# Fitting a nanobody to a bacterial response regulator domain

The target was a bacterial protein containing a response regulatory domain, a fold familiar from two-component signaling. The site lay along its C-terminal helix and adjoining tail, where nonpolar and charged side chains sit close together.

Target sequence: MRILVVDDSEPVREMLRMVLRSLGHEVVAAAGTGEEALAAYAQAHPDLVTLDISLPDISGVEVLRRLRALDPKARVIVITGNNSAVLAEQVRSLGALHLIEKPCGPAELMKALALVEGEPPA

Starting nanobody: QVQLVESGGGLVQAGGSLRLSCTASGYVFRIKLMAWYRQAPGKERELVAAISRLGTILYADSVKGRFTISRDNTKNTVSLQMDSLKPEDTAVYYCNARRLDRSTLIVFEFWGQGTQVTVSS

Here is the predicted structure of the unmutated complex.
Amino acid sequence: MRILVVDDSEPVREMLRMVLRSLGHEVVAAAGTGEEALAAYAQAHPDLVTLDISLPDISGVEVLRRLRALDPKARVIVITGNNSAVLAEQVRSLGALHLIEKPCGPAELMKALALVEGEPPA
Amino acid sequence: QVQLVESGGGLVQAGGSLRLSCTASGYVFRIKLMAWYRQAPGKERELVAAISRLGTILYADSVKGRFTISRDNTKNTVSLQMDSLKPEDTAVYYCNARRLDRSTLIVFEFWGQGTQVTVSS
């Protein structure tokens, strides 16, 4: 898949790039802020977005809302360090395909991507 | 709602080979991920290999190059070909399957009963 990676941590973006490439995917863009993510989505036309909730400018929840408004077929996996039932329901209601917890390594990413492969957007 | 049955375990000499098989039955339509885990006595269960419905594969570093996972989506069967076996590969091997409920984001996970693999020197 062609993937947009969104995380405010440059080491995390690089780790995600390396792992996703090892799983046979292509990272077509990486963004460190919500505004960068929205711009990169419009230009790169990714198959999937991995989206961190904690971003320096706007919440990843708001980024998800805007991505889904911009493209109703947007495919998004949310990655968070604070998974609560409230957050899980919120991102589900906005059309996220899946939610995973930080920290996440190759096994957790492979498992998450395997679960959403071939699934249509919500 | 999903039942997993493993087969193919047994006793083998170091350097030998075994092939494990696991067949899923019941509500198998949305099984997205199948995997093999193993647990040696006194150790934690660890991932050995995983394969997605579309063929994405992950191996543990300790088995990479020696083990091969494959999947038959028509038969809902996952297999693990284990070559160049070592005594440290001795463990109970468990089949695992996962599916996602898209409406709730709940992951359903299913385990087999396990099959013993013993590698003697």

Numbering runs sequentially along each chain, without an antibody scheme. All structures and binding outcomes here were computed, and none has been checked by experiment.

In the starting model, the nanobody's L33 in CDR1 and A50 and L58 in CDR2 gathered around the target's M110, while L100 and V107 in CDR3 rested on the target's L115. Toward the tail, the nanobody's S52 and T56 hydrogen-bonded to the target's E117, and its R30, K32 and R102 formed salt bridges with the target's E119. Each round made one mutation in the parent sequence, meaning the best design up to that point.

## The arginines of CDR3

Round 1 made R102→N in the nanobody, replacing an arginine that lay against the target's E119 and P120 and paired with the glutamate's charge. The result was a predicted loss. The variant could not be placed reliably on the target, but a short, neutral asparagine cannot form that salt bridge, which may explain the cost.

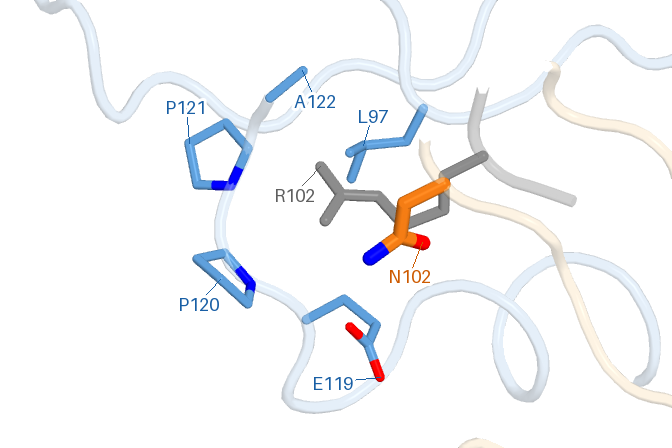
R102→N near the target's E119 and P120, with the old side chain in gray, the new one in orange and target residues in blue. The close-ups each come from a single predicted structure, whose polar contacts are dashed; a bond that most other predictions lack is treated as absent in the text.

In round 2, R98→D reversed the charge of an arginine sitting close to the target's K111, which is also positive. The predicted effect was negative. Aspartate might seem a natural partner for lysine, but there was no trustworthy pose to show why it fared poorly.

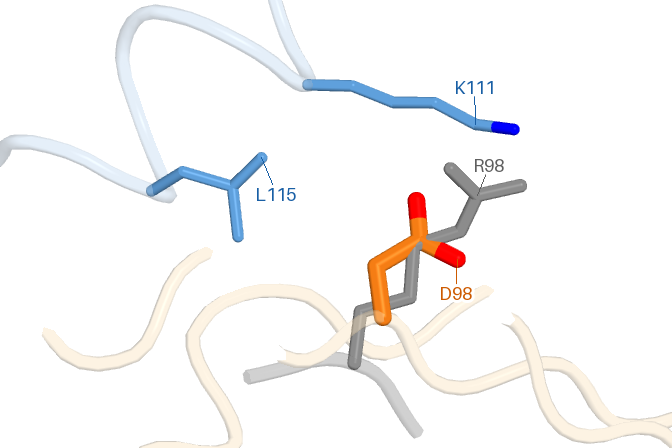
R98→D beside the target's K111 and L115.

## CDR3 positions 105 and 107

Round 3 tried L105→S, at a leucine that only grazed the target's R92, A96 and L97. Predicted binding was essentially unchanged, and the starting design remained the parent. Serine kept a faint contact with R92, while the nanobody's R102 stopped packing against the target's E119. The leucine had apparently contributed little.

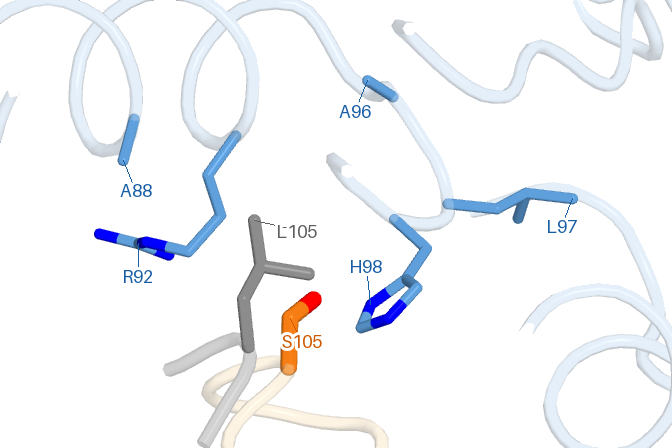
L105→S with the target's R92, A96 and L97.

Round 4 changed the same loosely engaged leucine with L105→Y. This brought a predicted gain, and the variant became the parent sequence. Tyrosine packed against the target's R92 and L97 and hydrogen-bonded to the backbone of A96. Elsewhere, the backbone of the nanobody's L54 gained a hydrogen bond to the target's E117. A broad ring tipped with a hydroxyl probably suited this patch because it could both cover surface and reach an exposed backbone group.

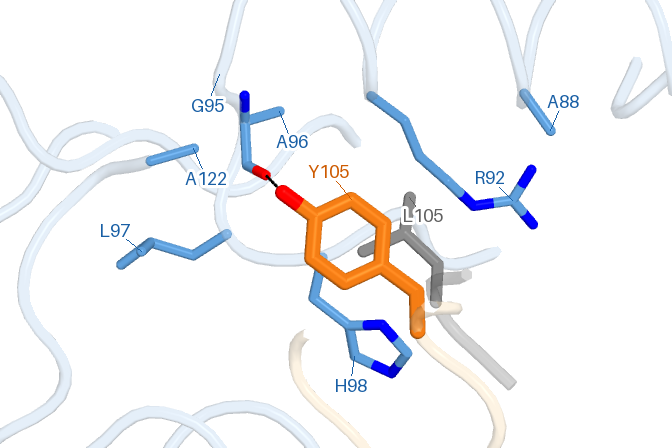
L105→Y with the target's A88, R92, A96 and L97.

In round 5, V107→L lengthened a valine that rested on the target's L115. The variant was expected to be a much weaker binder. No dependable pose emerged, though such sensitivity to a similar side chain suggests a tight fit.

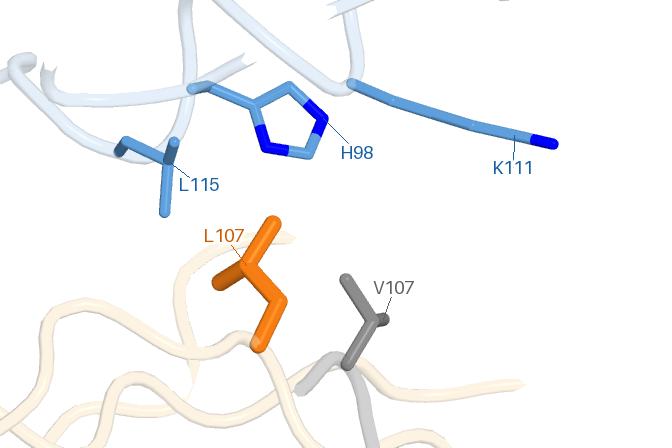
V107→L near the target's H98, K111 and L115.

Round 6 probed the same contact with the target's L115 through V107→R. The predicted loss was large, and the pose was again uncertain. Burying a charge against leucine is generally costly, but since both the nonpolar and the charged replacement fared badly, added size is the simpler inference. V107 stayed.

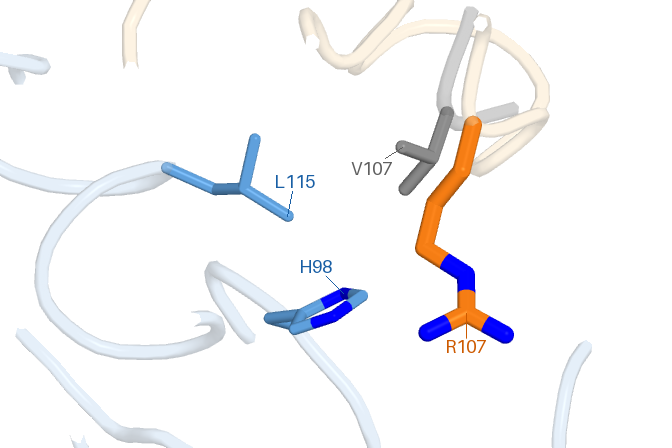
V107→R near the target's H98 and L115.

## CDR2 along the C-terminal helix

Round 7 introduced S52→D, where serine sat against the target's A114 and hydrogen-bonded to E117. The predicted effect was strongly negative. The new contacts could not be established with confidence, but aspartate would probably have put a negative charge beside E117 while removing the hydroxyl that bonded to it.

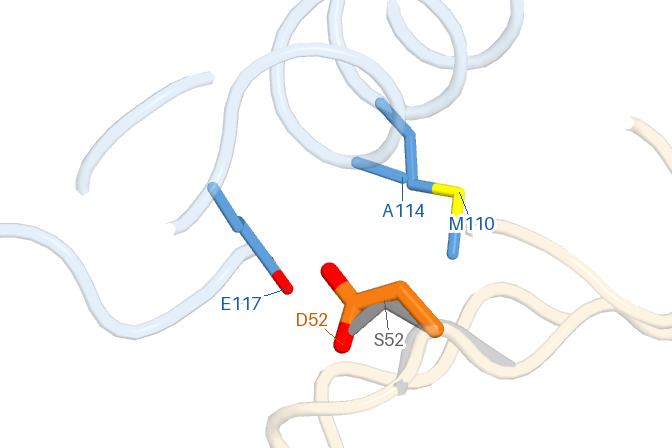
S52→D with the target's M110, A114 and E117, the variant overlaid on the earlier design's pose.

In round 8, T56→M replaced a threonine that, in the current parent, touched the target's L23 and M110. The variant was expected to be a stronger binder, so M56 was carried forward alongside Y105. Methionine kept those contacts and also reached the target's H25, L113 and A114, while the nanobody's R98 now pressed against the target's K111. The long, flexible methionine likely filled a mostly nonpolar hollow beside the helix that threonine was too short to occupy.

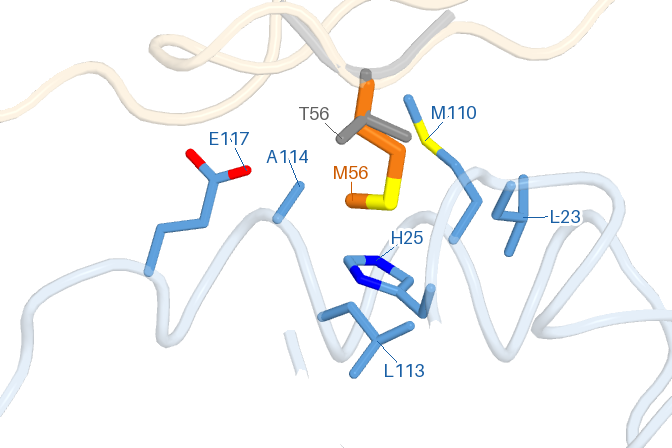
T56→M among the target's L23, H25, M110, L113 and A114.

## CDR3 opposite E119 and K111

Round 9 made R102→Y, at the arginine that packed against the target's E119 and formed a salt bridge with it. A predicted loss followed. Tyrosine merely brushed the glutamate. With a small and a large neutral replacement both falling short, arginine's positive charge seemed to be what mattered.

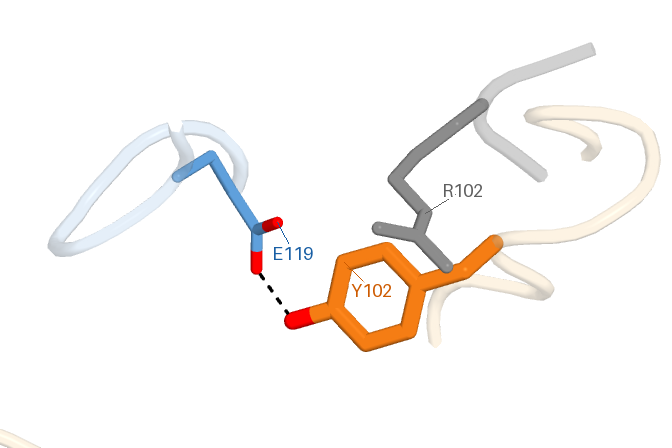
R102→Y beside the target's E119, the old binder overlaid on the new pose.

Round 10 applied R98→Q to the arginine lying against the target's like-charged K111. The predicted effect was positive, and Q98 joined M56 and Y105 in the parent sequence. Glutamine made only glancing contact with the target's K111 and L115, so the benefit plausibly came from relieving repulsion. Yet aspartate had also removed the positive charge, in an earlier parent, with a predicted loss. The position may prefer a neutral side chain, perhaps because either charge is awkward so near the nonpolar L115.

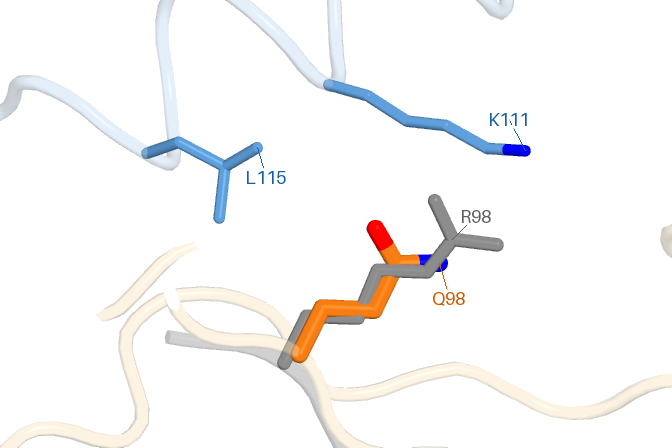
R98→Q beside the target's K111 and L115.

## The patch around the target's R92

Round 11 tested Y105→I. By then the tyrosine lay against the target's A88, V91, R92, H98 and L99 and hydrogen-bonded to the backbones of R92 and A96. The mutation produced a large predicted loss. Isoleucine only skimmed the target's L97, and neighboring contacts shifted too. The nanobody's S103 lost its backbone hydrogen bond to the target's R92, and its L100 left the target's H98 and L115 for E119. The tyrosine appeared to help hold this stretch of CDR3 in place.

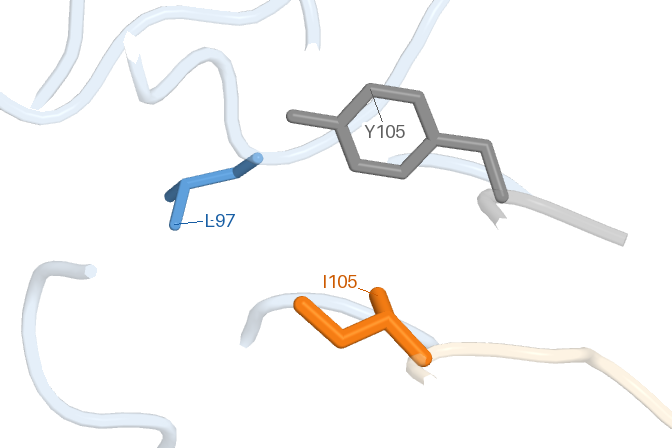
Y105→I near the target's L97, the old binder overlaid on the new pose.

## The helix face from P106 to L115

In round 12, L33→F enlarged a CDR1 leucine that covered the target's M110, K111 and A114. The predicted effect was neutral, and the parent was kept. Phenylalanine touched the same residues. A hydrogen bond to the target's K111 passed from the nanobody's framework residue Y37 to its Q98, and the nanobody's K32 no longer packed against the target's E119. These small trades may have canceled out.

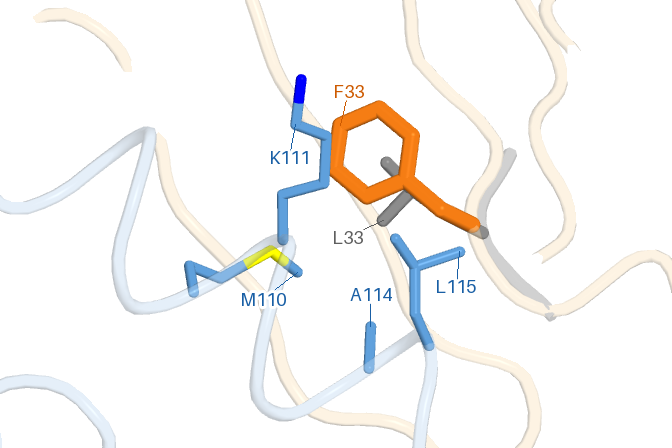
L33→F with the target's M110, K111 and A114.

Round 13 made L58→Y, at a CDR2 leucine in contact with the target's L23, P106, A107 and M110. There was no clear predicted gain or loss, so L58 stayed. Tyrosine retained the helix contacts but gave up L23, while the nanobody's Y105 picked up the target's L97. The position seemed to have room for a ring without rewarding it.

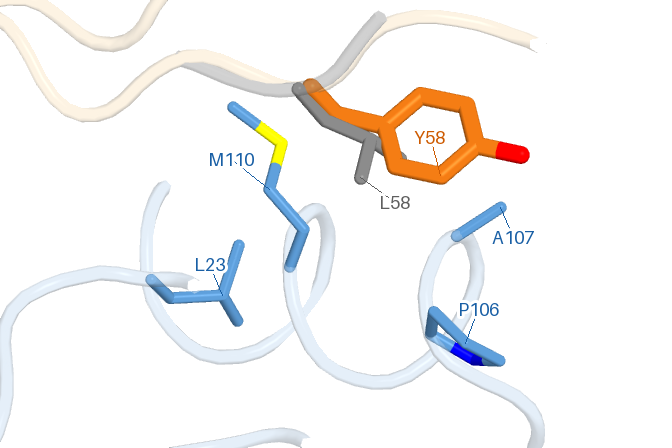
L58→Y with the target's L23, P106, A107 and M110.

In round 14, R99→F swapped out a CDR3 arginine that scarcely reached the target's L115. The variant was expected to bind about as well as the parent and was not adopted. Phenylalanine was just as peripheral, although the nanobody's Y105 again added contact with the target's L97. Position 99 probably lay too far from the surface for its chemistry to matter much.

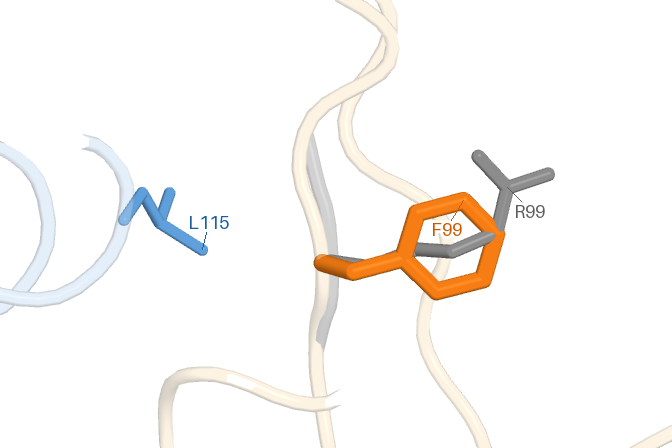
R99→F near the target's L115.

## CDR3 position 105 beside R92

Round 15 tried Y105→T, removing the ring that spanned the target's A88, V91, R92, H98 and L99 and bonded to the nearby backbone. The predicted effect was negative. Threonine made only light contact with R92. The nanobody's S103 also lost its backbone hydrogen bond to that residue, and its L100 came off the target's H98. A hydroxyl on so short a side chain presumably could not reach where tyrosine's had.

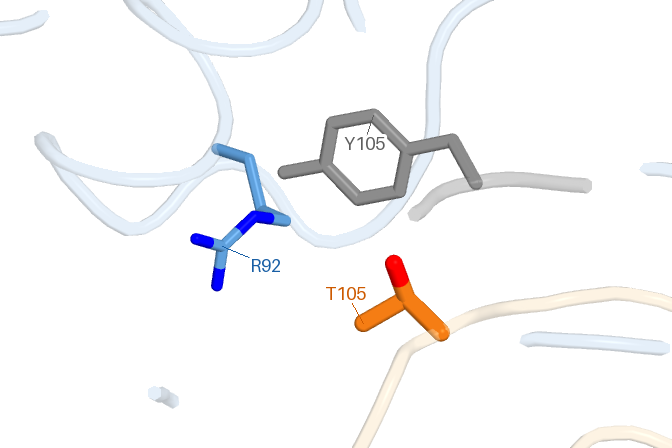
Y105→T near the target's R92, the old binder overlaid on the new pose.

Round 16 made Y105→P at the same tyrosine, with its packing around the target's R92 and its hydrogen bonds to the backbone. This variant was expected to be a weaker binder. Proline hardly met R92. Among other shifts, the nanobody's L100 lost the target's H98, and its R53 lost a backbone hydrogen bond to the target's E117. The missing aromatic ring is the likely common cause for proline, threonine and isoleucine, though the contacts do not clearly explain why isoleucine fared worst.

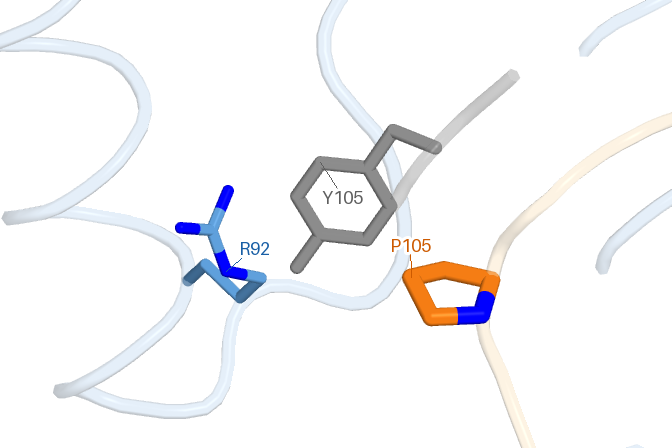
Y105→P near the target's R92, the old binder overlaid on the new pose.

## The whole interface

The best design carried T56→M + R98→Q + L105→Y. Its interface was modeled with confidence, and it was expected to be a much stronger binder than the starting nanobody.

Final sequence: QVQLVESGGGLVQAGGSLRLSCTASGYVFRIKLMAWYRQAPGKERELVAAISRLGMILYADSVKGRFTISRDNTKNTVSLQMDSLKPEDTAVYYCNAQRLDRSTYIVFEFWGQGTQVTVSS

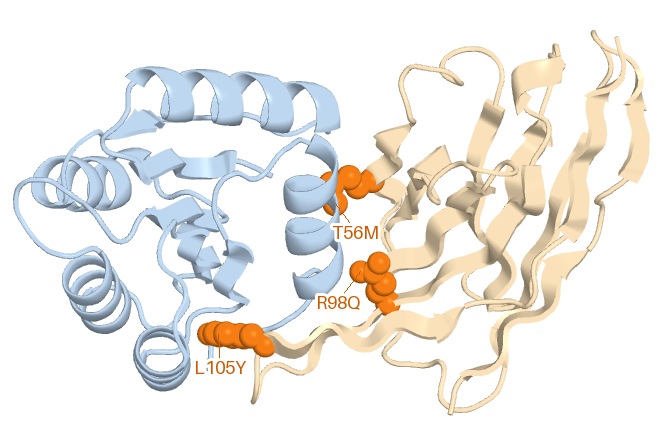
The final complex, with the target in pale blue, the nanobody in pale orange and its changed side chains M56, Q98 and Y105 as orange spheres.

The predictions favored a binder that covered the target's helix with nonpolar side chains and extended its hold on either side. On one side, a long, flexible methionine at binder position 56 reached the target's L23, H25 and L113. On the other, tyrosine at 105 combined packing around the target's R92 with hydrogen bonds to its backbone. Between them, leucines at binder positions 33 and 58 were enough to cover M110, with no benefit from the aromatics tried, and a compact valine at 107 suited L115.

For the polar contacts, the predictions favored serine at binder position 52 facing the target's E117, a positive arginine at 102 facing E119, and a neutral glutamine at 98 near K111. The binder's K32 also paired with E119, though it was never varied. The changes to avoid, on this evidence, were an acidic residue at 52 or 98, a larger side chain at 107, loss of the charge at 102, and a smaller residue in place of tyrosine at 105.